# Designing a minibinder against an Imm1 family immunity protein

The target is an Imm1 family immunity protein from Kineosporia, or possibly one domain of it.

Target sequence: MTSTPSEASSATGRNGGGRRSPLMLQWSRDESSGMPLEALVADRSELAAVLARIQAQAGQEGIGSMVHVWAPGTLHDVGPGPQEPEVHIETVIGDPAGAGLRWLGEVDALQAFNPDRIAPQGPITFDNCGNADEFPPSVFRLTLTDVQDILTEYLETGNRTATLAWTSLAFMGDPEP

The 74-residue starting minibinder: MSEELKKLKKGYLEGLKSIEDRFEKRVKKLAEKHGGDSEPFRILYEALRGRYDFKAGVLTARYALKVKEEKEKQ

Backbone model:
Amino acid sequence: MTSTPSEASSATGRNGGGRRSPLMLQWSRDESSGMPLEALVADRSELAAVLARIQAQAGQEGIGSMVHVWAPGTLHDVGPGPQEPEVHIETVIGDPAGAGLRWLGEVDALQAFNPDRIAPQGPITFDNCGNADEFPPSVFRLTLTDVQDILTEYLETGNRTATLAWTSLAFMGDPEP
Amino acid sequence: MSEELKKLKKGYLEGLKSIEDRFEKRVKKLAEKHGGDSEPFRILYEALRGRYDFKAGVLTARYALKVKEEKEKQ
């Protein structure tokens, strides 16, 4: 059984032409409104600045932060109800053990990893927009630079980068440790 | 309750129902693809549930803010 999960990746975002969408980033929770903090970034310099701010906030609070990322320019009607983005990215940054990123498309649910990085020793607890949440250690095999590279390529091209490894979330249910 | 507050509540409840309906539709697609008792289904269901819980949370927070702002106009 040699099927590779990488073939599902061809269905999204490729060959979109020159049309770029800014990214919406949402994280943490503003206590007075109950809304997540938000930033809309239009280029790599703005993206880097917002990620650095989130990283610094996580360091001050002593807990990593999940950032929800999507492109408003990919919102489309999918029937009755709110519009859906093409992709919803969940990325956790700010933990000293590492960063993680999940790519949730309509039919794809993928996780990025750097094959050269070892998973941390145990599950990582993080702030998910005001609620404590937790992922298994296998999620945390990225650096902040890896996250920034993934988001920059998505911002600039609309594509999921091929420069990192990806695995389907459906294959993560079988425990190895 | 004022007419503006009733309108805000109606829009909020309709938005929540839309989120629930969309989630249920997506869950049915996952179950058809993977089988409703399978480990792949459970994993993808949890990821999908988290995504829609986030959407509902943002909608609820936005509703609460709009209600607060409307009451301050009175």
């Amino acid at each position: 059984m040699t099927s590779t999960p990488s073939e599902a990746s061809s269905a999204t975002g490729r060959n979109g032409g020159g049309r770029r969408s800014p990214l919406m980033l949402q994280w943490s929770r503003d206590e007075s409104s109950g809304m997540p903090l938000e930033a809309l970034v239009a280029d790599r310099s703005e993206l880097a600045a917002v990620l650095a701010r989130i990283q610094a906030q996580a360091g001050q609070e002593g807990i990593g932060s999940m950032v929800h990322v999507w492109a408003p320019g990919t919102l489309h009607d999918v029937g009755p109800g709110p519009q859906e983005p093409e992709v919803h990215i969940e990325t956790v940054i700010g933990d000293p053990a590492g960063a993680g990123l999940r790519w949730l498309g309509e039919v794809d649910a993928l996780q990025a990893f750097n094959p050269d990085r070892i998973a941390p020793q145990g599950p990582i607890t993080f702030d998910n927009c005001g609620n404590a949440d937790e992922f298994p250690p296998s999620v945390f095999r990225l650096t902040l630079t890896d996250v920034q590279d993934i988001l920059t390529e998505y911002l600039e091209t609309g594509n999921r980068t091929a420069t990192l490894a990806w695995t389907s979330l459906a294959f993560m249910g079988d425990p190895e440790p | 309750m004022s007419e503006e507050l009733k309108k805000l509540k109606k829009g909020y409840l309709e938005g929540l129902k839309s989120i629930e309906d969309r989630f249920e539709k997506r869950v049915k697609k996952l179950a058809e693809k993977h089988g409703g008792d399978s480990e792949p289904f459970r994993i993808l269901y949890e990821a999908l549930r988290g995504r829609y819980d986030f959407k509902a949370g943002v909608l609820t927070a936005r509703y609460a803010l709009k209600v607060k702002e409307e009451k301050e106009k009175q």

The site on the target combines strands, which carry Gln26, His68, Trp70 and His88, with loops, which supply acidic Glu84 and Glu106 and nonpolar Met35, Pro36, Leu169 and Ala170. The binder faces it with two helices.

All structures and effects described here come from structure prediction, and binding has not been measured. Each variant is compared with the template, the best design up to that point.

## Arg62→Leu/Leu65→Gln

On binder helix 2, Arg62 rests against target Met35, and Leu65 against target Ser33. Replacing both is predicted to be harmful. Leu62 keeps its neighbour and adds target His76, Asp77 and Val78, but Gln65 only grazes the surface, and binder Phe54 loses target His88. Extra contacts at one position do not guarantee a better design.

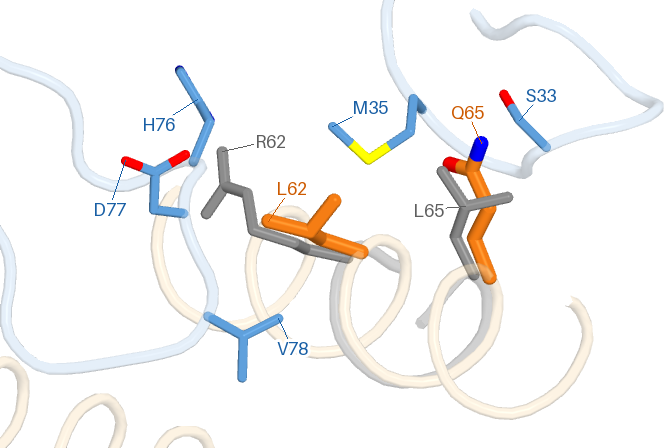
Arg62→Leu/Leu65→Gln near target Ser33, Met35 and Val78, with old side chains gray, new ones orange and target residues blue. Each close-up shows one of several predicted models, with close polar atoms joined by dashes; some don't hold up in repeat predictions, and the text doesn't count them.

## Arg26→Glu/Glu39→Met

Arg26 on helix 1 hydrogen-bonds to the backbone of target Glu106, while Glu39 on helix 2 touches target Gly173. This variant ranks far lower and cannot be placed reliably on the target. Repulsion between Glu26 and the acidic loop is plausible, although the two substitutions cannot be separated.

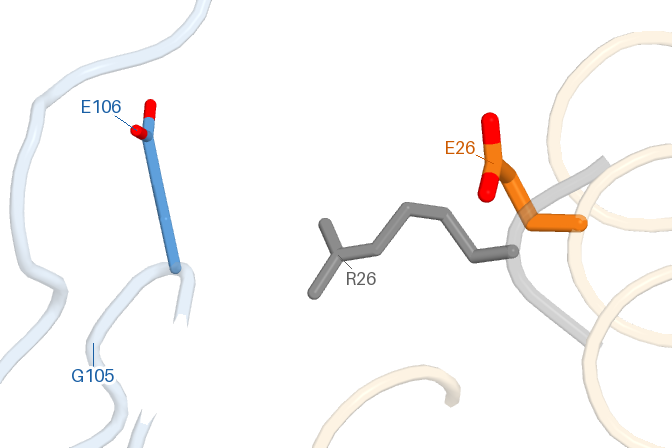
Arg26→Glu with target Gly105 and Glu106.

## Ile19→Leu/His34→Tyr

On helix 1, Ile19 brushes target Pro82, and His34 has no consistent partner. The variant ranks higher and becomes the template. Leu19 makes no lasting contact and Tyr34 only skims target Val107, so their own contacts explain little. The benefit may be indirect, since binder Arg51 now packs against target Leu104 and hydrogen-bonds to its backbone.

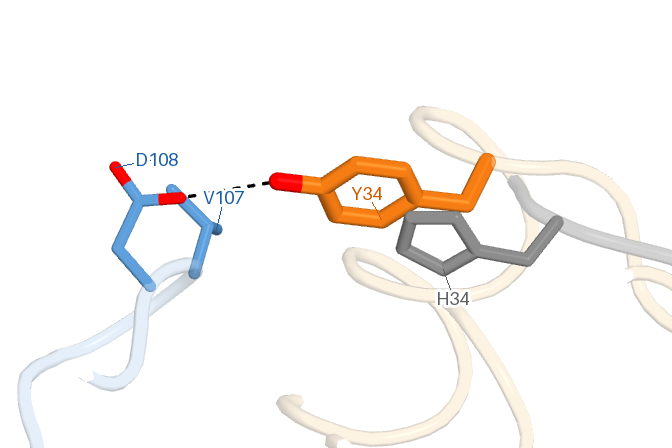
His34→Tyr beside target Val107 and Asp108.

## Ser18→Ala/Lys29→Arg

Also on helix 1, Ser18 grazes target Gly79, while Lys29 lies against target Glu106 and Val107, forming a salt bridge with the former. The pair is predicted to be helpful and is carried forward. Arg29 retains only the salt bridge, and Ala18 has no regular partner. The contacts do not explain the gain, though alanine may stabilize the helix.

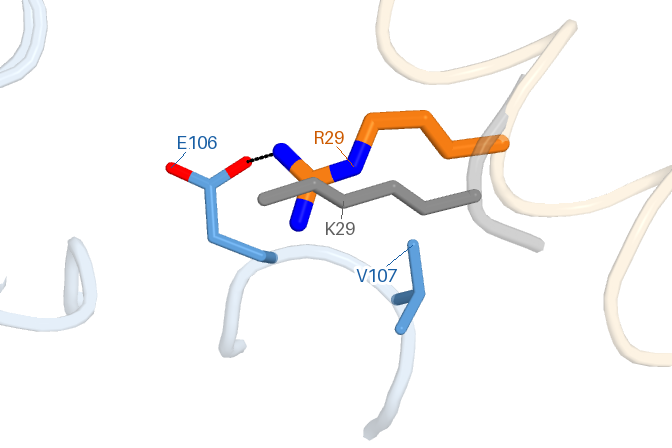
Lys29→Arg beside target Glu106 and Val107.

## Arg22→Lys/Arg62→Gln

In this template, Arg22 on helix 1 has no stable contact, and Arg62 still meets target Met35. The variant ranks lower. Lys22 reaches target Pro82 and Gln62 stays on the methionine, but binder Arg26 loses its salt bridge to target Glu106, which may account for the decline.

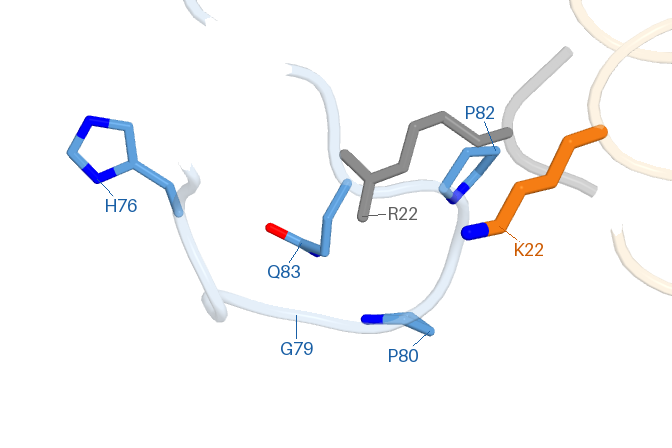
Arg22→Lys near target His76, Pro80 and Pro82.

## Arg26→His/Pro40→His

Binder Arg26 forms a salt bridge with target Glu106, and Pro40 on helix 2 sits against target Ala170. Histidine at both positions is predicted to be harmful. His26 touches the glutamate and hydrogen-bonds to its backbone, while His40 adds target Phe171. The salt bridge is gone, probably because histidine is shorter than arginine and mostly uncharged.

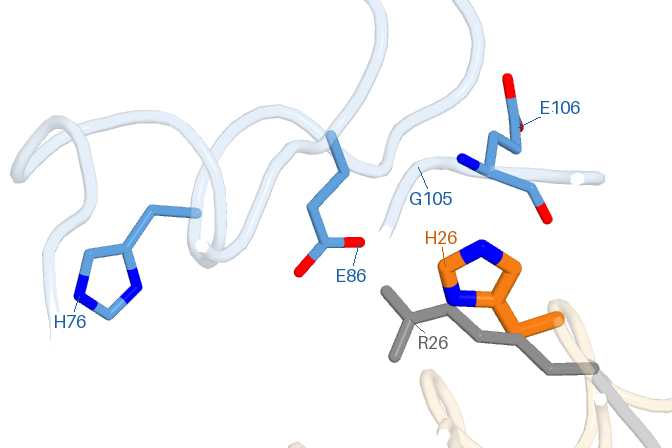
Arg26→His near target Glu86, Gly105 and Glu106.

## Ala47→Leu/Lys55→Ala

These helix 2 residues make only glancing contacts, Ala47 with target Arg102 and Leu104, and Lys55 with target Trp70, His76 and His88. The result ranks lower. The binder shifts, and Leu47 meets target Leu169 as binder Ile43 loses it, while Ala55 just brushes target Leu75. Adding bulk at one position and removing it at another may unseat the helix.

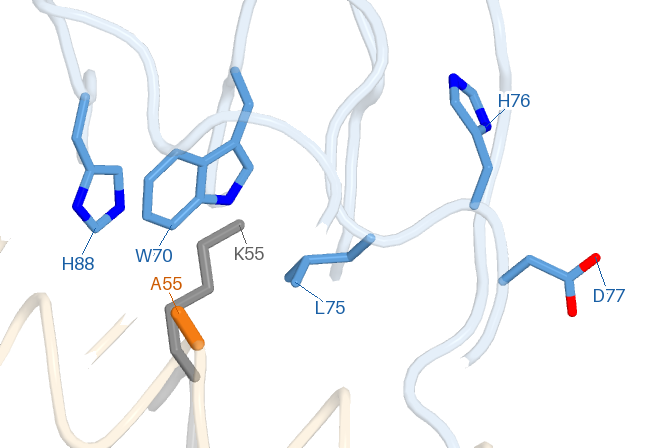
Lys55→Ala near target Trp70, Leu75 and His88.

## Tyr34→Lys/Ala61→Val

In the template, Tyr34 leans on target Ala170 and Phe171, and Ala61 on helix 2 meets target Met35. These substitutions are predicted to be very harmful, leaving no dependable binding position. Losing the aromatic ring could be responsible, as could crowding by valine, a branched residue less suited to helices.

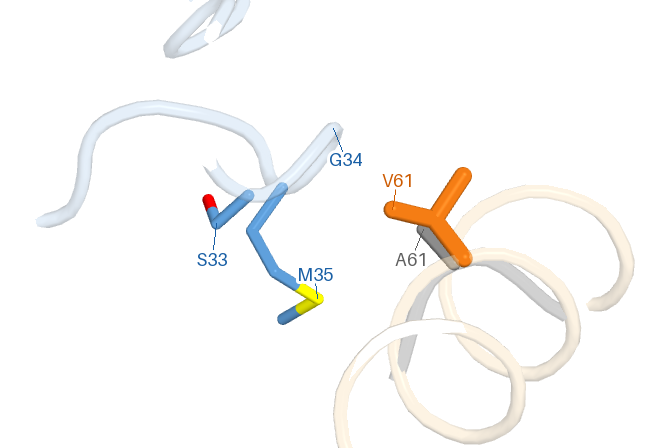
Ala61→Val, laid onto the template's pose, near target Ser33, Gly34 and Met35.

## Phe54→Tyr/Lys55→His

On helix 2, Phe54 nestles among target Gln26, His68, His88 and Cys129, while Lys55 scarcely reaches target Trp70, His76 and His88. The variant ranks higher and is the new template.

Tyr54 hydrogen-bonds to target Gln26, keeps the other ring contacts and adds target Trp70. His55 packs against target Trp70 and His88, hydrogen-bonding to the latter. Rings with polar groups seem to suit this aromatic yet polar surface, though neither substitution can be credited alone.

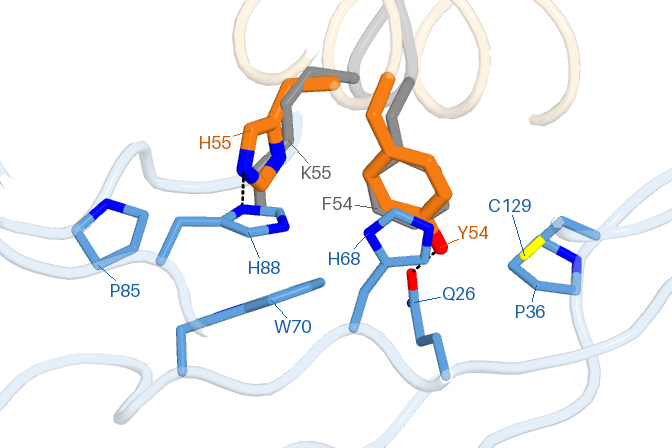
Phe54→Tyr/Lys55→His with target Gln26, His68, Trp70, His88 and Cys129.

## Gly57→Asp/Glu72→Ala

Neither Gly57 nor Glu72, both on helix 2, consistently touches the target. Their replacement is predicted to be harmless, ranking about the same, and the template stays. Asp57 forms a salt bridge with the target's Arg29, whose value may be offset by the cost of drawing charges away from water.

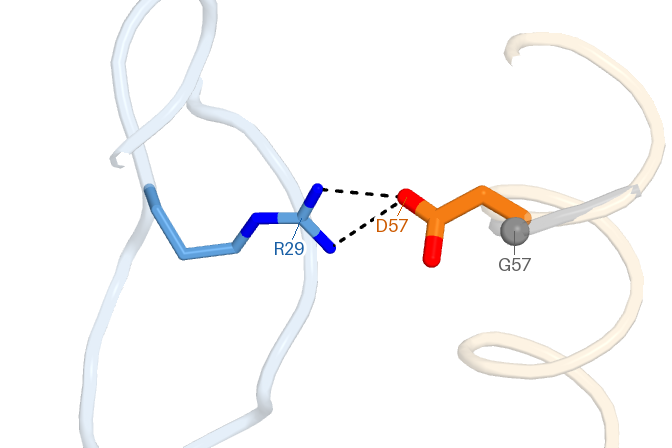
Gly57→Asp with target Arg29.

## Lys6→Arg/Glu39→Lys

Lys6 on helix 1 and Glu39 on helix 2 have no regular target partners in this template. The variant ranks lower. Neither new side chain finds a partner, so the cause is unclear. Elsewhere, packing is gained on target Phe171 but lost between binder Arg26 and target Glu106, and between binder Leu44 and target Ala170.

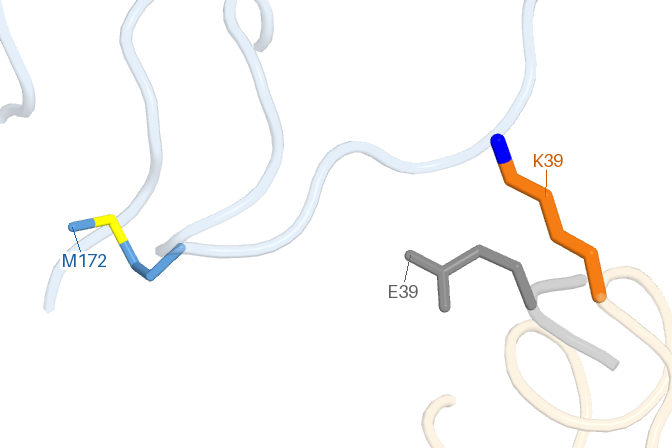
Glu39→Lys with target Met172.

## Arg51→Tyr/Leu59→Gln

Arg51 on helix 2 forms a salt bridge with target Glu84, packs against target His88 and Leu104, and hydrogen-bonds to the target backbone at Pro85, Glu86, Leu104 and Gly105. Binder Leu59 touches target Gly81. With both replaced, the design ranks far lower.

The binder shifts, Tyr51 keeps only target His88, and Gln59 grazes target Asp77 and Val78. The likeliest problem is that tyrosine cannot reproduce arginine's charge and fan of hydrogen-bond donors.

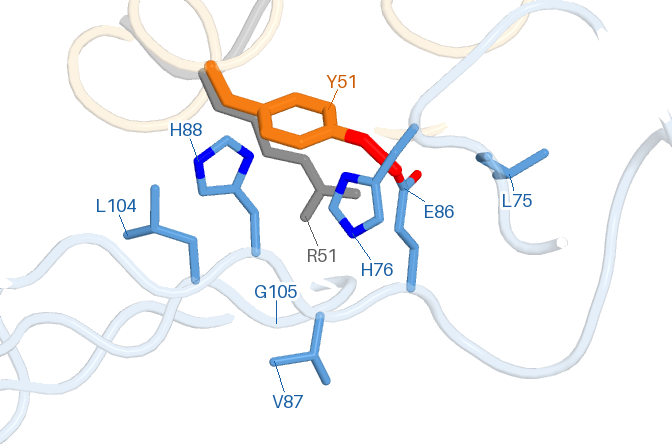
Arg51→Tyr near target Glu86, His88, Leu104 and Gly105.

## Tyr34→Phe/Tyr54→Glu

Binder Tyr34 now only skims target Val107, whereas Tyr54 bonds to target Gln26 and lies among the target's aromatic rings. The change is predicted to be very harmful, and no reliable arrangement of the complex emerges. Tyr54→Glu is the stronger suspect, because it puts a charge where a well-packed ring sits in the template.

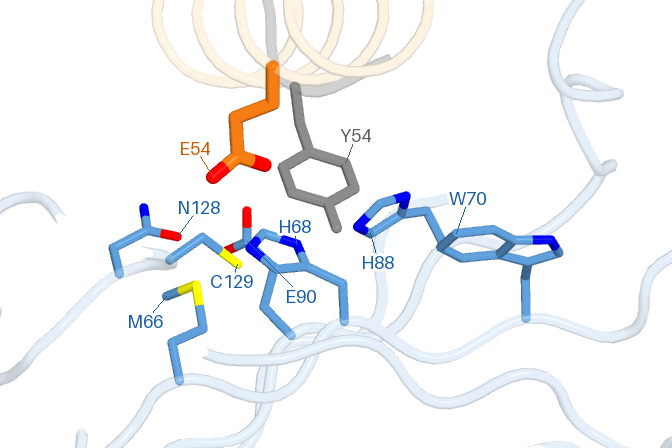
Tyr54→Glu, laid onto the template's pose, near target His68, Trp70, His88 and Glu90.

## Leu19→Asn/Arg26→Tyr

Binder Leu19 now rests on target Glu84, and Arg26 forms salt bridges with target Glu84 and Glu106. This variant ranks far lower. Asn19 makes no lasting contact, and Tyr26 merely packs against target Glu106. Lost charge pairing probably matters, and asparagine may also weaken the helix.

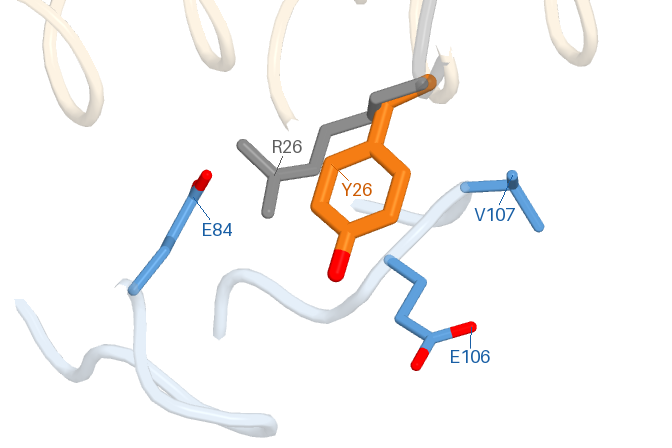
Arg26→Tyr near target Glu84, Glu106 and Val107.

## Arg26→Val/Glu39→Lys

Binder Arg26 spans the same target glutamates, while Glu39 has no stable partner. The substitutions are predicted to be harmful. Val26 hardly reaches target Glu106, Lys39 stays unengaged, and the binder shifts, losing the salt bridge from its Arg29 to target Glu106. Valine presumably lacks both the reach and the charge for these loops.

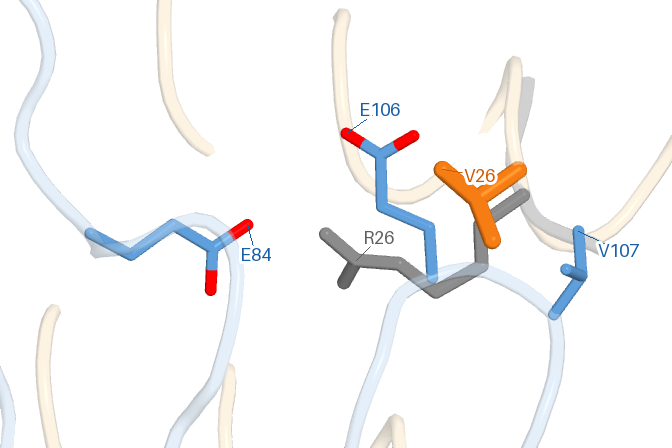
Arg26→Val near target Glu84, Glu106 and Val107.

## Arg22→Lys/Glu39→Phe

Binder Arg22 now hydrogen-bonds to the backbone of target Glu84 and forms a salt bridge with target Glu106, while Glu39 remains free. The ranking is essentially unchanged, and the template is retained. Lys22 only brushes those glutamates, but Phe39 meets target Gly173, and binder Val58 and Leu59 gain packing that may compensate.

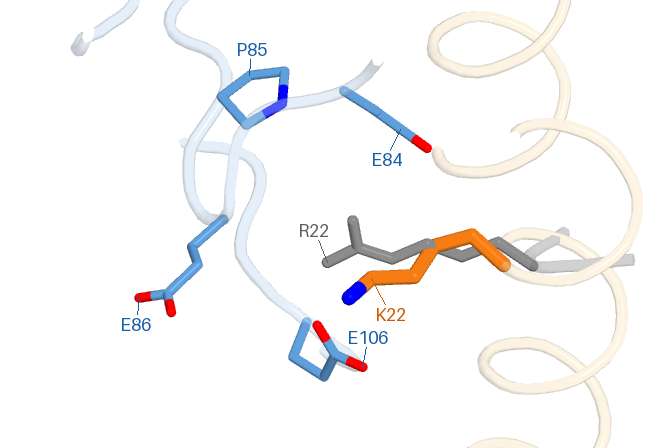
Arg22→Lys near target Glu84, Glu86 and Glu106.

## Leu19→Phe/Arg29→Lys

Binder Leu19 touches target Glu84, while binder Arg29 pairs with target Glu106 and rests on target Val107. The variant ranks about level with the template and is not adopted. Phe19 lies against target Pro82 and Gln83, and Lys29 keeps only the valine contact. The new packing may offset the salt bridges lost at binder positions 22 and 29.

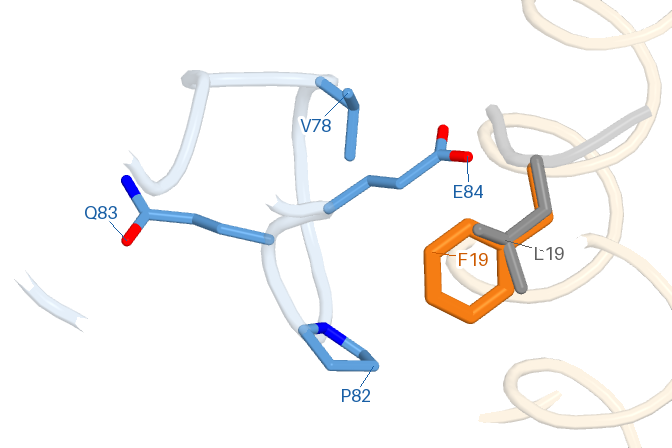
Leu19→Phe near target Pro82, Gln83 and Glu84.

## The final design and what the target wants

The best design carries Ser18→Ala/Ile19→Leu/Lys29→Arg/His34→Tyr/Phe54→Tyr/Lys55→His. It ranks far higher than the start, and its interface is predicted with confidence.

Final sequence: MSEELKKLKKGYLEGLKALEDRFEKRVKRLAEKYGGDSEPFRILYEALRGRYDYHAGVLTARYALKVKEEKEKQ

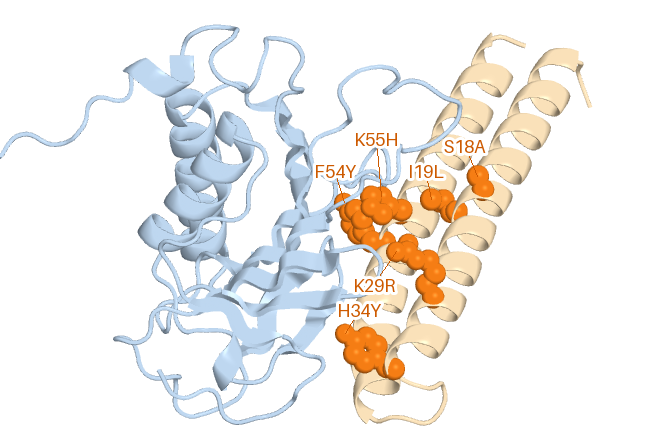
The final complex, with the target pale blue, the binder pale orange and side chains that differ from the start as orange spheres.

The predictions favor long, positively charged side chains facing target Glu84 and Glu106. Binder Arg26 and Arg51 combine salt bridges with hydrogen bonds to the target backbone, and every variant replacing either ranks lower, though always alongside another substitution. Binder Arg22 and Arg29 support this network but appear more tolerant of lysine.

Over the target's strands, the predictions favor polar aromatic rings, with Tyr54 bonding to target Gln26, His55 bonding to target His88, and both resting on target Trp70. Around this core, binder Leu19, Leu30, Ile43, Leu44, Val58, Leu59 and Leu65 supply nonpolar packing, and Arg62 lies against target Met35.

The modelled outcomes argue against acidic or neutral residues at binder position 26, tyrosine at 51, an acid at 54, replacement of Arg62, and the pair Tyr34→Lys/Ala61→Val. They favor keeping the arginine network and aromatic core intact over adding contacts at the rim.